# Interface mutations in a minibinder designed against a Rhodobacterales monooxygenase

The target was an antibiotic biosynthesis monooxygenase from Rhodobacterales. The site lay mainly along a helix near its N-terminus, together with the preceding loop and part of a second helix.

Target sequence: MRCVTITYEYEGDDMVWVANCEAFINAVGNDPGAAGFSYQVAVADDGITRVHWGRWNSDAVLRHVQAQEYFKTFDAKLRQMADGPLTTITGEMRDHTDDWHARAPDAAYPDPSLPE

Starting sequence of the 73-residue, three-helix binder: MTEEQKKLYAALERLFELFRKYRYSKNPELREINQKAAEKTAAYGHDNLEKWAEEMFKLYERYLEVKAREAAQ

Computed backbone of the complex, before any changes:
Amino acid sequence: MRCVTITYEYEGDDMVWVANCEAFINAVGNDPGAAGFSYQVAVADDGITRVHWGRWNSDAVLRHVQAQEYFKTFDAKLRQMADGPLTTITGEMRDHTDDWHARAPDAAYPDPSLPE
Amino acid sequence: MTEEQKKLYAALERLFELFRKYRYSKNPELREINQKAAEKTAAYGHDNLEKWAEEMFKLYERYLEVKAREAAQ
């Protein structure tokens, strides 16, 4: 299993950043060919540094996701929005816990940023 | 930005927040509205207020139709 971490600074409109990330993550979740690809985004405590973390169970799954229009749109917008260079670190995933979604199968997708 | 533009921007933010509530809705039409709202906000939210408004208000009209259909069932 391979993984990637991407970090960059962002000082623009947070709603636009959230919207771009949401569009991508939803599209991945709705794509059966992206099964085995997981992706998450975070804002660091400085409020400026953005952190993306992705992993995939095969090279074929990554190639499928990278071929999609939803990925190309996300990648282009991300590179346009970033307020500096993207630092990309790729690697082999040596170990992990289960995803919390896998630990609570059939549970609703609790996201604290979702509607109150 | 003019006062009219600030008011429009605030209304579009409220629409984005409204549609985001349906991200995991059981109704596929409401999930699609959320998906498109995220795409349009990402595309135009900083770059083109008029086109952002045009697209988001189209989604709002569709949202009202879907909600009316749900209420009739």

The target's site helix ran from a nonpolar patch (M15, V18 and A19) to a more polar stretch around E22 and N26, with D13 and K77 at the margins. All structures and binding effects described here were predicted by computation, and none was measured in the laboratory. Each candidate was made from, and compared with, the best design up to that point, called the parent sequence.

## Around the target's M15 and A19

Candidate 1 combined H to I at position 46 with W to F at position 52, which made it a far better predicted binder than the parent sequence. In a binder loop, H46 had rested against the target's D13, whereas I46 had no lasting contact. On the third helix, F52 met the target's M15 as W52 had. The binder's Y9 gained contact with M15, and its D47 lost a salt bridge to the target's K77. Better packing around M15 may have outweighed that loss, although neither mutation could be credited alone. Both were carried forward.

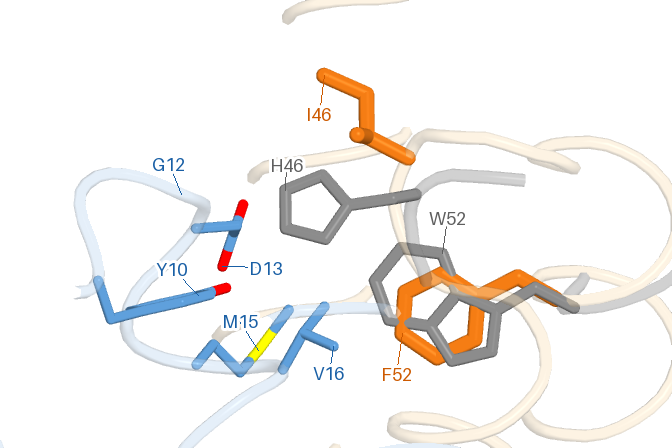
H to I at position 46 and W to F at position 52, with old side chains in gray, new ones in orange and target residues, including D13, M15 and V16, in blue. The close-ups each come from a single predicted structure, whose polar contacts are dashed; the text goes by what most predictions agree on, which may be fewer bonds.

Candidate 2 carried A to G at position 38 and F to Y at position 52, and its predicted grip loosened greatly. On the binder's second helix, A38 had lain against the target's A19, E22 and A23, while F52 had touched M15. The variant could not be placed reliably on the target. Glycine removes a packing methyl group and destabilizes helices, and tyrosine brings a polar hydroxyl to a nonpolar contact, so either could have been responsible. Neither was kept.

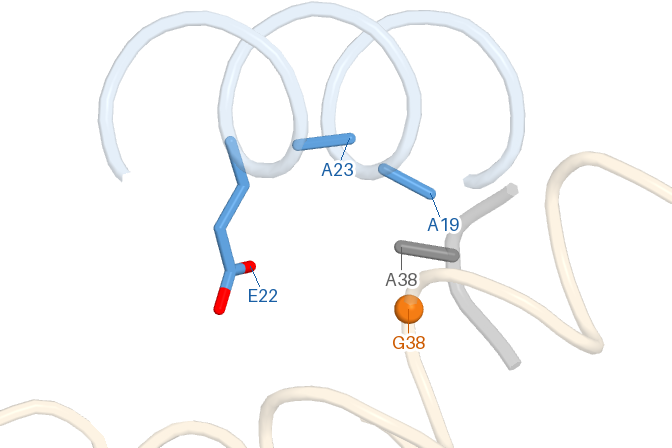
A to G at position 38, beside the target's A19, E22 and A23.

## Along the target's site helix

Candidate 3, R to G at position 20, was predicted to bind far more loosely than the parent sequence. From the binder's first helix, R20 had leaned on the target's E22 and formed a salt bridge with it. Glycine can do neither, and it may also have weakened the helix. No dependable bound arrangement emerged, and R20 stayed.

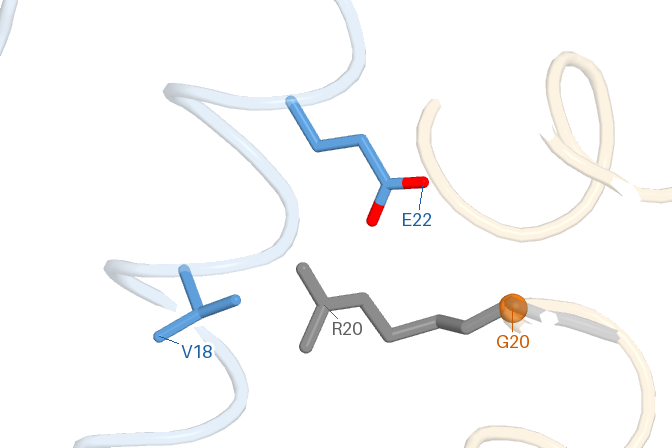
R to G at position 20, overlaid on the parent's pose near the target's V18 and E22.

The mutation in candidate 4 was F to E at position 16, and its computed effect was a much looser hold. The binder's F16, also on the first helix, had covered the target's M15, V18 and A19. The variant's position was uncertain, plausibly because burying a carboxylate on this nonpolar patch, near the target's acidic E22, would be costly. The mutation was dropped.

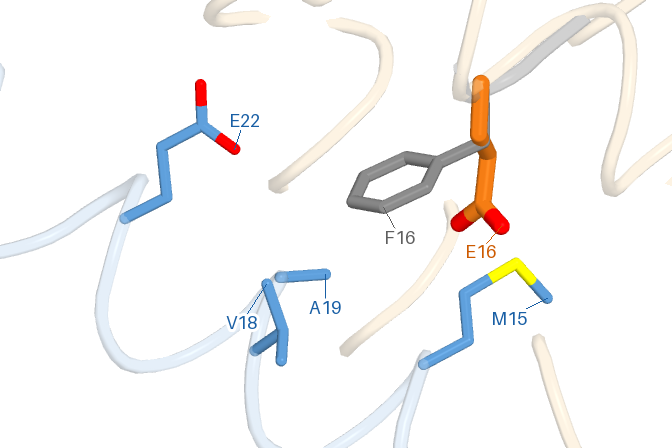
F to E at position 16, overlaid on the parent's pose with the target's M15, V18, A19 and E22.

Relative to the parent sequence, R to L at position 23 made candidate 5 a far poorer predicted binder. From the loop after the binder's first helix, R23 had lain across the target's E22 and N26, forming a salt bridge to the former and a hydrogen bond to the latter. Leucine offers neither polar interaction, which probably explained why no convincing complex was obtained. R23 was retained.

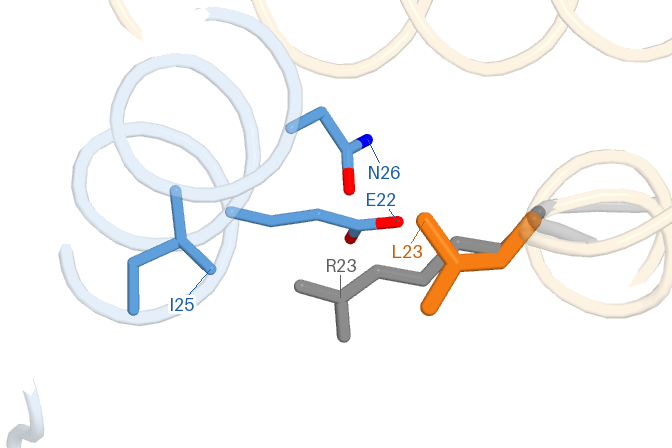
R to L at position 23, superimposed on the parent's pose by the target's E22, I25 and N26.

With A to V at position 42, the modelled grip of candidate 6 loosened sharply. On the binder's second helix, A42 had sat against the target's A19 and N20, its backbone hydrogen-bonded to K77. The variant had no well-defined placement and was set aside. Branched valine may have been too bulky for this close approach, and it also suits a helix less well than alanine.

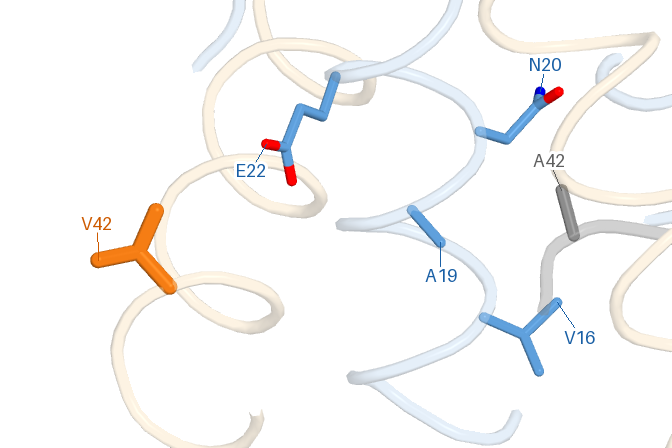
A to V at position 42, overlaid on the parent's pose with the target's V16, A19, N20 and E22.

Candidate 7, R to Y at position 20, was expected to bind much more weakly than the parent sequence. Tyrosine could not reproduce the salt bridge from the binder's R20 to the target's E22, and the bound structure was uncertain. Since a large neutral residue and a tiny one had both fared badly, charge seemed to matter more than bulk here. The arginine remained.

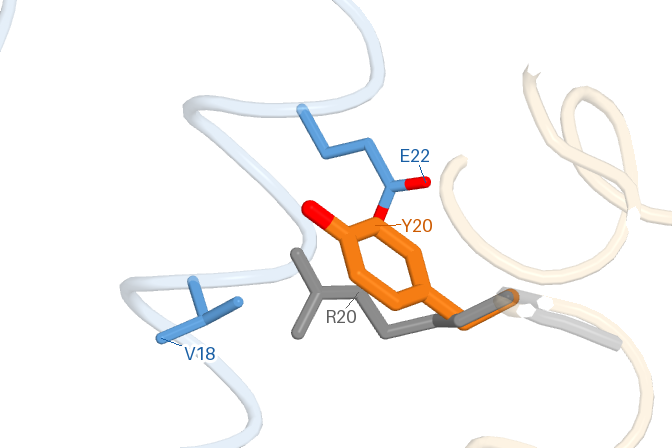
R to Y at position 20, superimposed on the parent's pose near the target's V18 and E22.

Candidate 8 changed R to K at position 23, and the predicted result was a far looser hold. The binder's R23 had engaged both E22 and N26 of the target, but no trustworthy contacts could be assigned to lysine. Positive charge alone was apparently insufficient, perhaps because arginine's longer reach and flat, hydrogen-bonding guanidinium group served both partners at once. The parent sequence was unchanged.

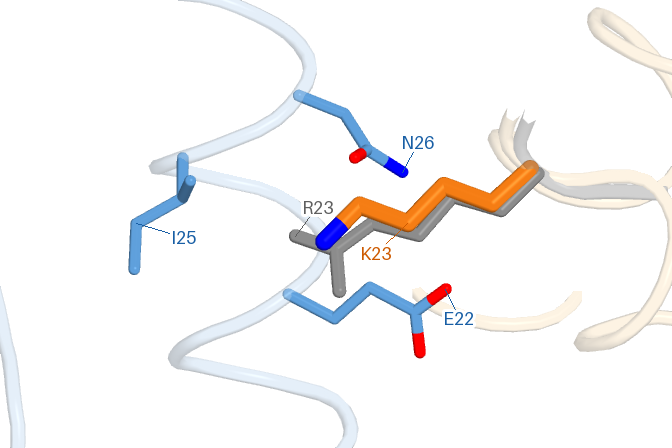
R to K at position 23, overlaid on the parent's pose by the target's E22, I25 and N26.

## The loop facing the target's C-terminal tail

Compared with the parent sequence, Y to R at position 24 made candidate 9 a better predicted binder. The binder's loop residue Y24 had touched the target's Y109 and L114 in the starting design but had no persistent contact in the parent. R24 lay against Y109. Arginine packs well on aromatic rings, and its charge may also have suited the acidic tail. The mutation was carried forward.

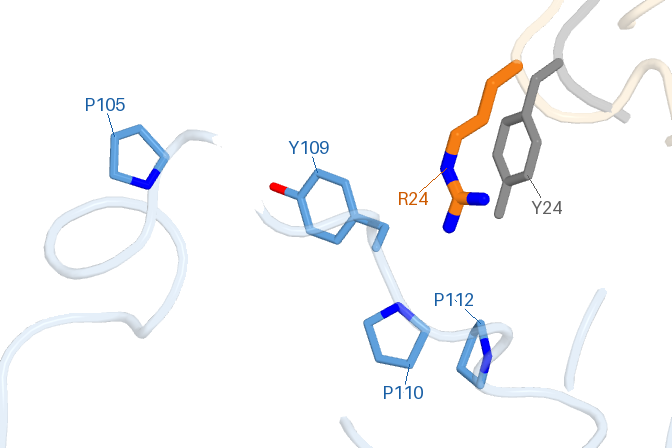
Y to R at position 24, with the target's P105, Y109, P110 and P112.

## The central contact and its surroundings

With A to L at position 38, the predicted grip of candidate 10 tightened. In this parent the binder's A38 had touched the target's E22 and A23, and L38 reached A19 as well. Several binder contacts with E22 disappeared: the packing of R20, the salt bridge from R23 and a hydrogen bond from N34. Fuller nonpolar coverage of the target helix presumably more than compensated, and L38 joined the parent sequence.

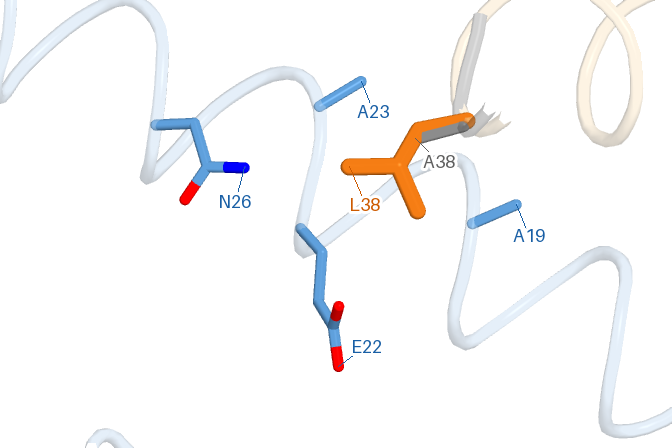
A to L at position 38, beside the target's A19, E22, A23 and N26.

Candidate 11, T to D at position 41, was computed to bind far more loosely than the parent sequence. On the binder's second helix, T41 had nestled against the target's M15 and A19, whereas the variant found no reliable fit. Aspartate lacks threonine's methyl group and would have to shed water to sit on this patch, a likely penalty. T41 was kept.

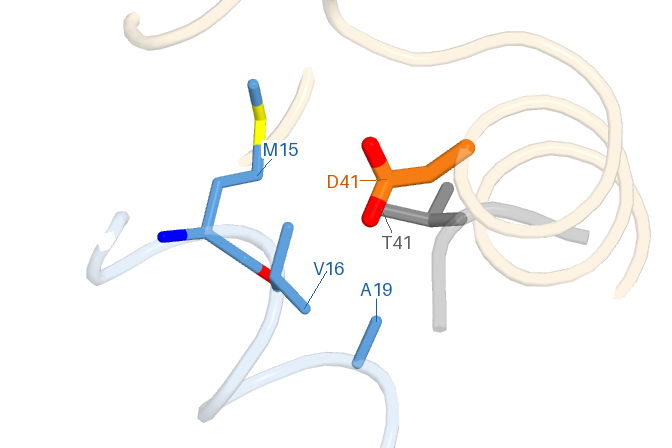
T to D at position 41, with the target's M15, V16 and A19.

The mutation in candidate 12 was R to L at position 62, and the predicted hold was about the same. Neither side chain at this position on the binder's third helix made sustained contact with the target, consistent with a minor role in binding. The mutation was not adopted.

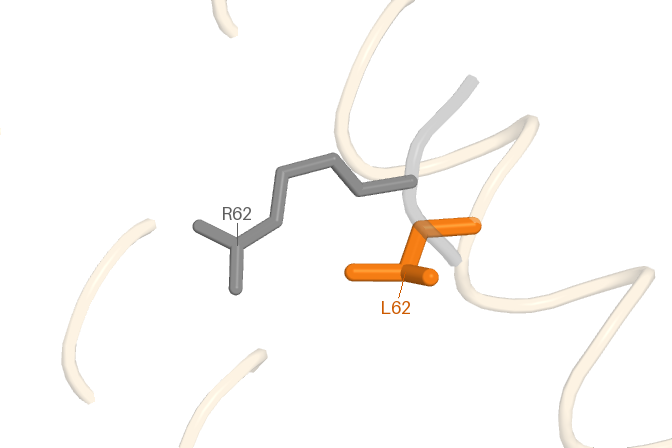
R to L at position 62, with no target residue near enough to be drawn.

Relative to the parent sequence, K to E at position 21 together with L to D at position 38 made candidate 13 a much poorer predicted binder. The binder's K21, on the first helix, had no stable target contact, while L38 had covered the target's A19, E22 and A23. The variant could not be positioned with confidence. Placing aspartate beside E22 was the more obvious liability, but both mutations made the binder more negative and their effects could not be separated. Both were discarded.

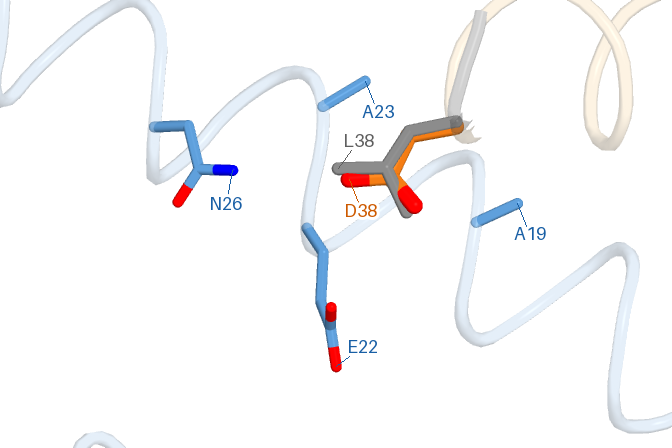
L to D at position 38, overlaid on the parent's pose with the target's A19, E22, A23 and N26.

With F to M at position 16, the modelled grip of candidate 14 loosened greatly. The binder's F16 had pressed on the target's M15, V18 and A19, but M16 only grazed M15 and A19. The binder's R23 also lost its packing and hydrogen bond with the target's N26. In exchange, R20 regained packing against the target's E22, and both arginines hydrogen-bonded to the backbone of its P112. Nonpolar character alone thus seemed inadequate without the broad, rigid ring, and F16 stayed.

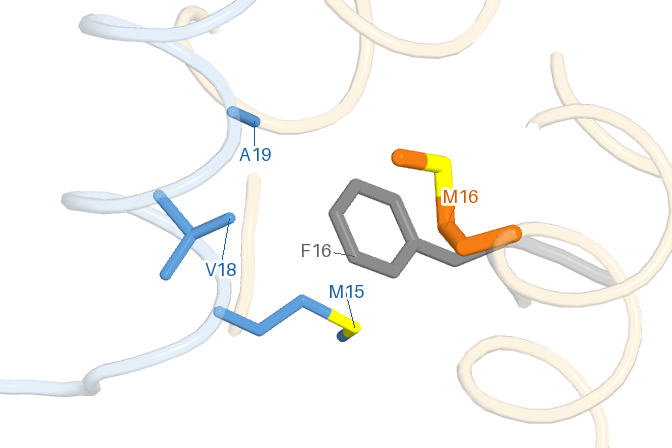
F to M at position 16, with the target's M15, V18 and A19.

## The edges of the interface

Candidate 15, A to Q at position 43, was predicted to bind far more weakly than the parent sequence. At this position on the binder's second helix, both alanine and glutamine merely brushed the target's K77, so the contacts did not explain the loss. A43 was retained.

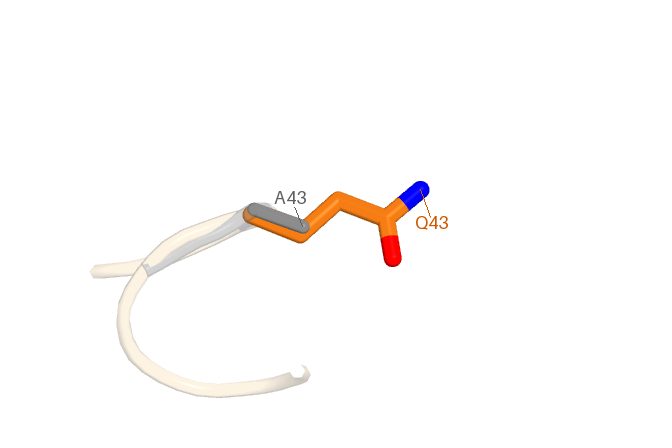
A to Q at position 43, with no target residue close enough to be shown.

Candidate 16 changed R to E at position 24, and the computed effect was a much looser hold. In this parent the binder's R24 had only skimmed the target's S113, and the variant gave no dependable complex. Losing so faint a contact hardly accounted for the result. The order of preference (arginine, then tyrosine, then glutamate) suggested instead a response to the target's negative charge. R24 remained.

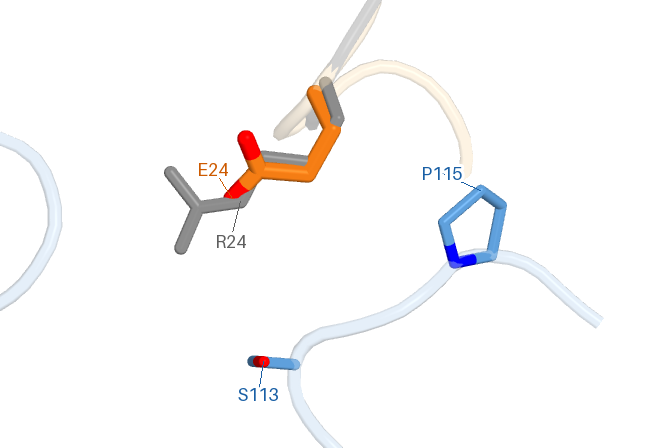
R to E at position 24, superimposed on the parent's pose near the target's S113 and P115.

Compared with the parent sequence, E to K at position 13 made candidate 17 a better predicted binder. From the binder's first helix, both side chains rested on the target's M15. The binder's E13 had been close to the like-charged D13 of the target in the starting design, so lysine may have relieved repulsion while preserving the packing. The mutation was kept.

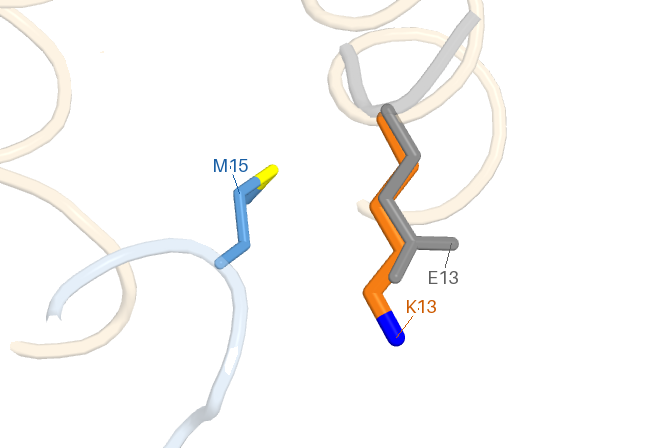
E to K at position 13, beside the target's M15.

## The interface as a whole

Candidate 17 was the best design overall, with a confidently modelled interface and far better predicted binding than the start. It differed from the starting binder in carrying K13, R24, L38, I46 and F52.

Final sequence: MTEEQKKLYAALKRLFELFRKYRRSKNPELREINQKALEKTAAYGIDNLEKFAEEMFKLYERYLEVKAREAAQ

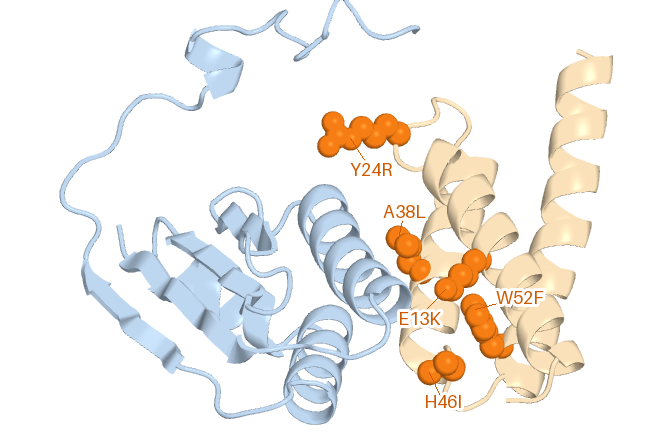
The final complex, with the target in pale blue, the binder in pale orange and side chains that differ from the start as orange spheres.

The predictions favored a close, largely nonpolar cover over the target's M15, V18, A19 and A23. On the binder this meant an aromatic ring at position 16, leucine at 38, uncharged threonine at 41 and small alanine at 42, with Y9 and F52 also meeting M15. At the polar end they favored arginine at binder positions 20 and 23, facing the target's E22 and N26, and even lysine did not substitute at 23. Hydrogen bonds from the binder's Y9 to the target's D13, and from its Q35 to the target's N26 and A23 backbone, completed the interface, although neither position was varied.

At the edges, the predictions favored positive charge at binder positions 13 and 24. They disfavored acidic residues at 16, 24 and 41, and probably at 38, as well as methionine at 16, neutral replacements at 20 and 23, valine at 42 and, for reasons the contacts left unclear, glutamine at 43.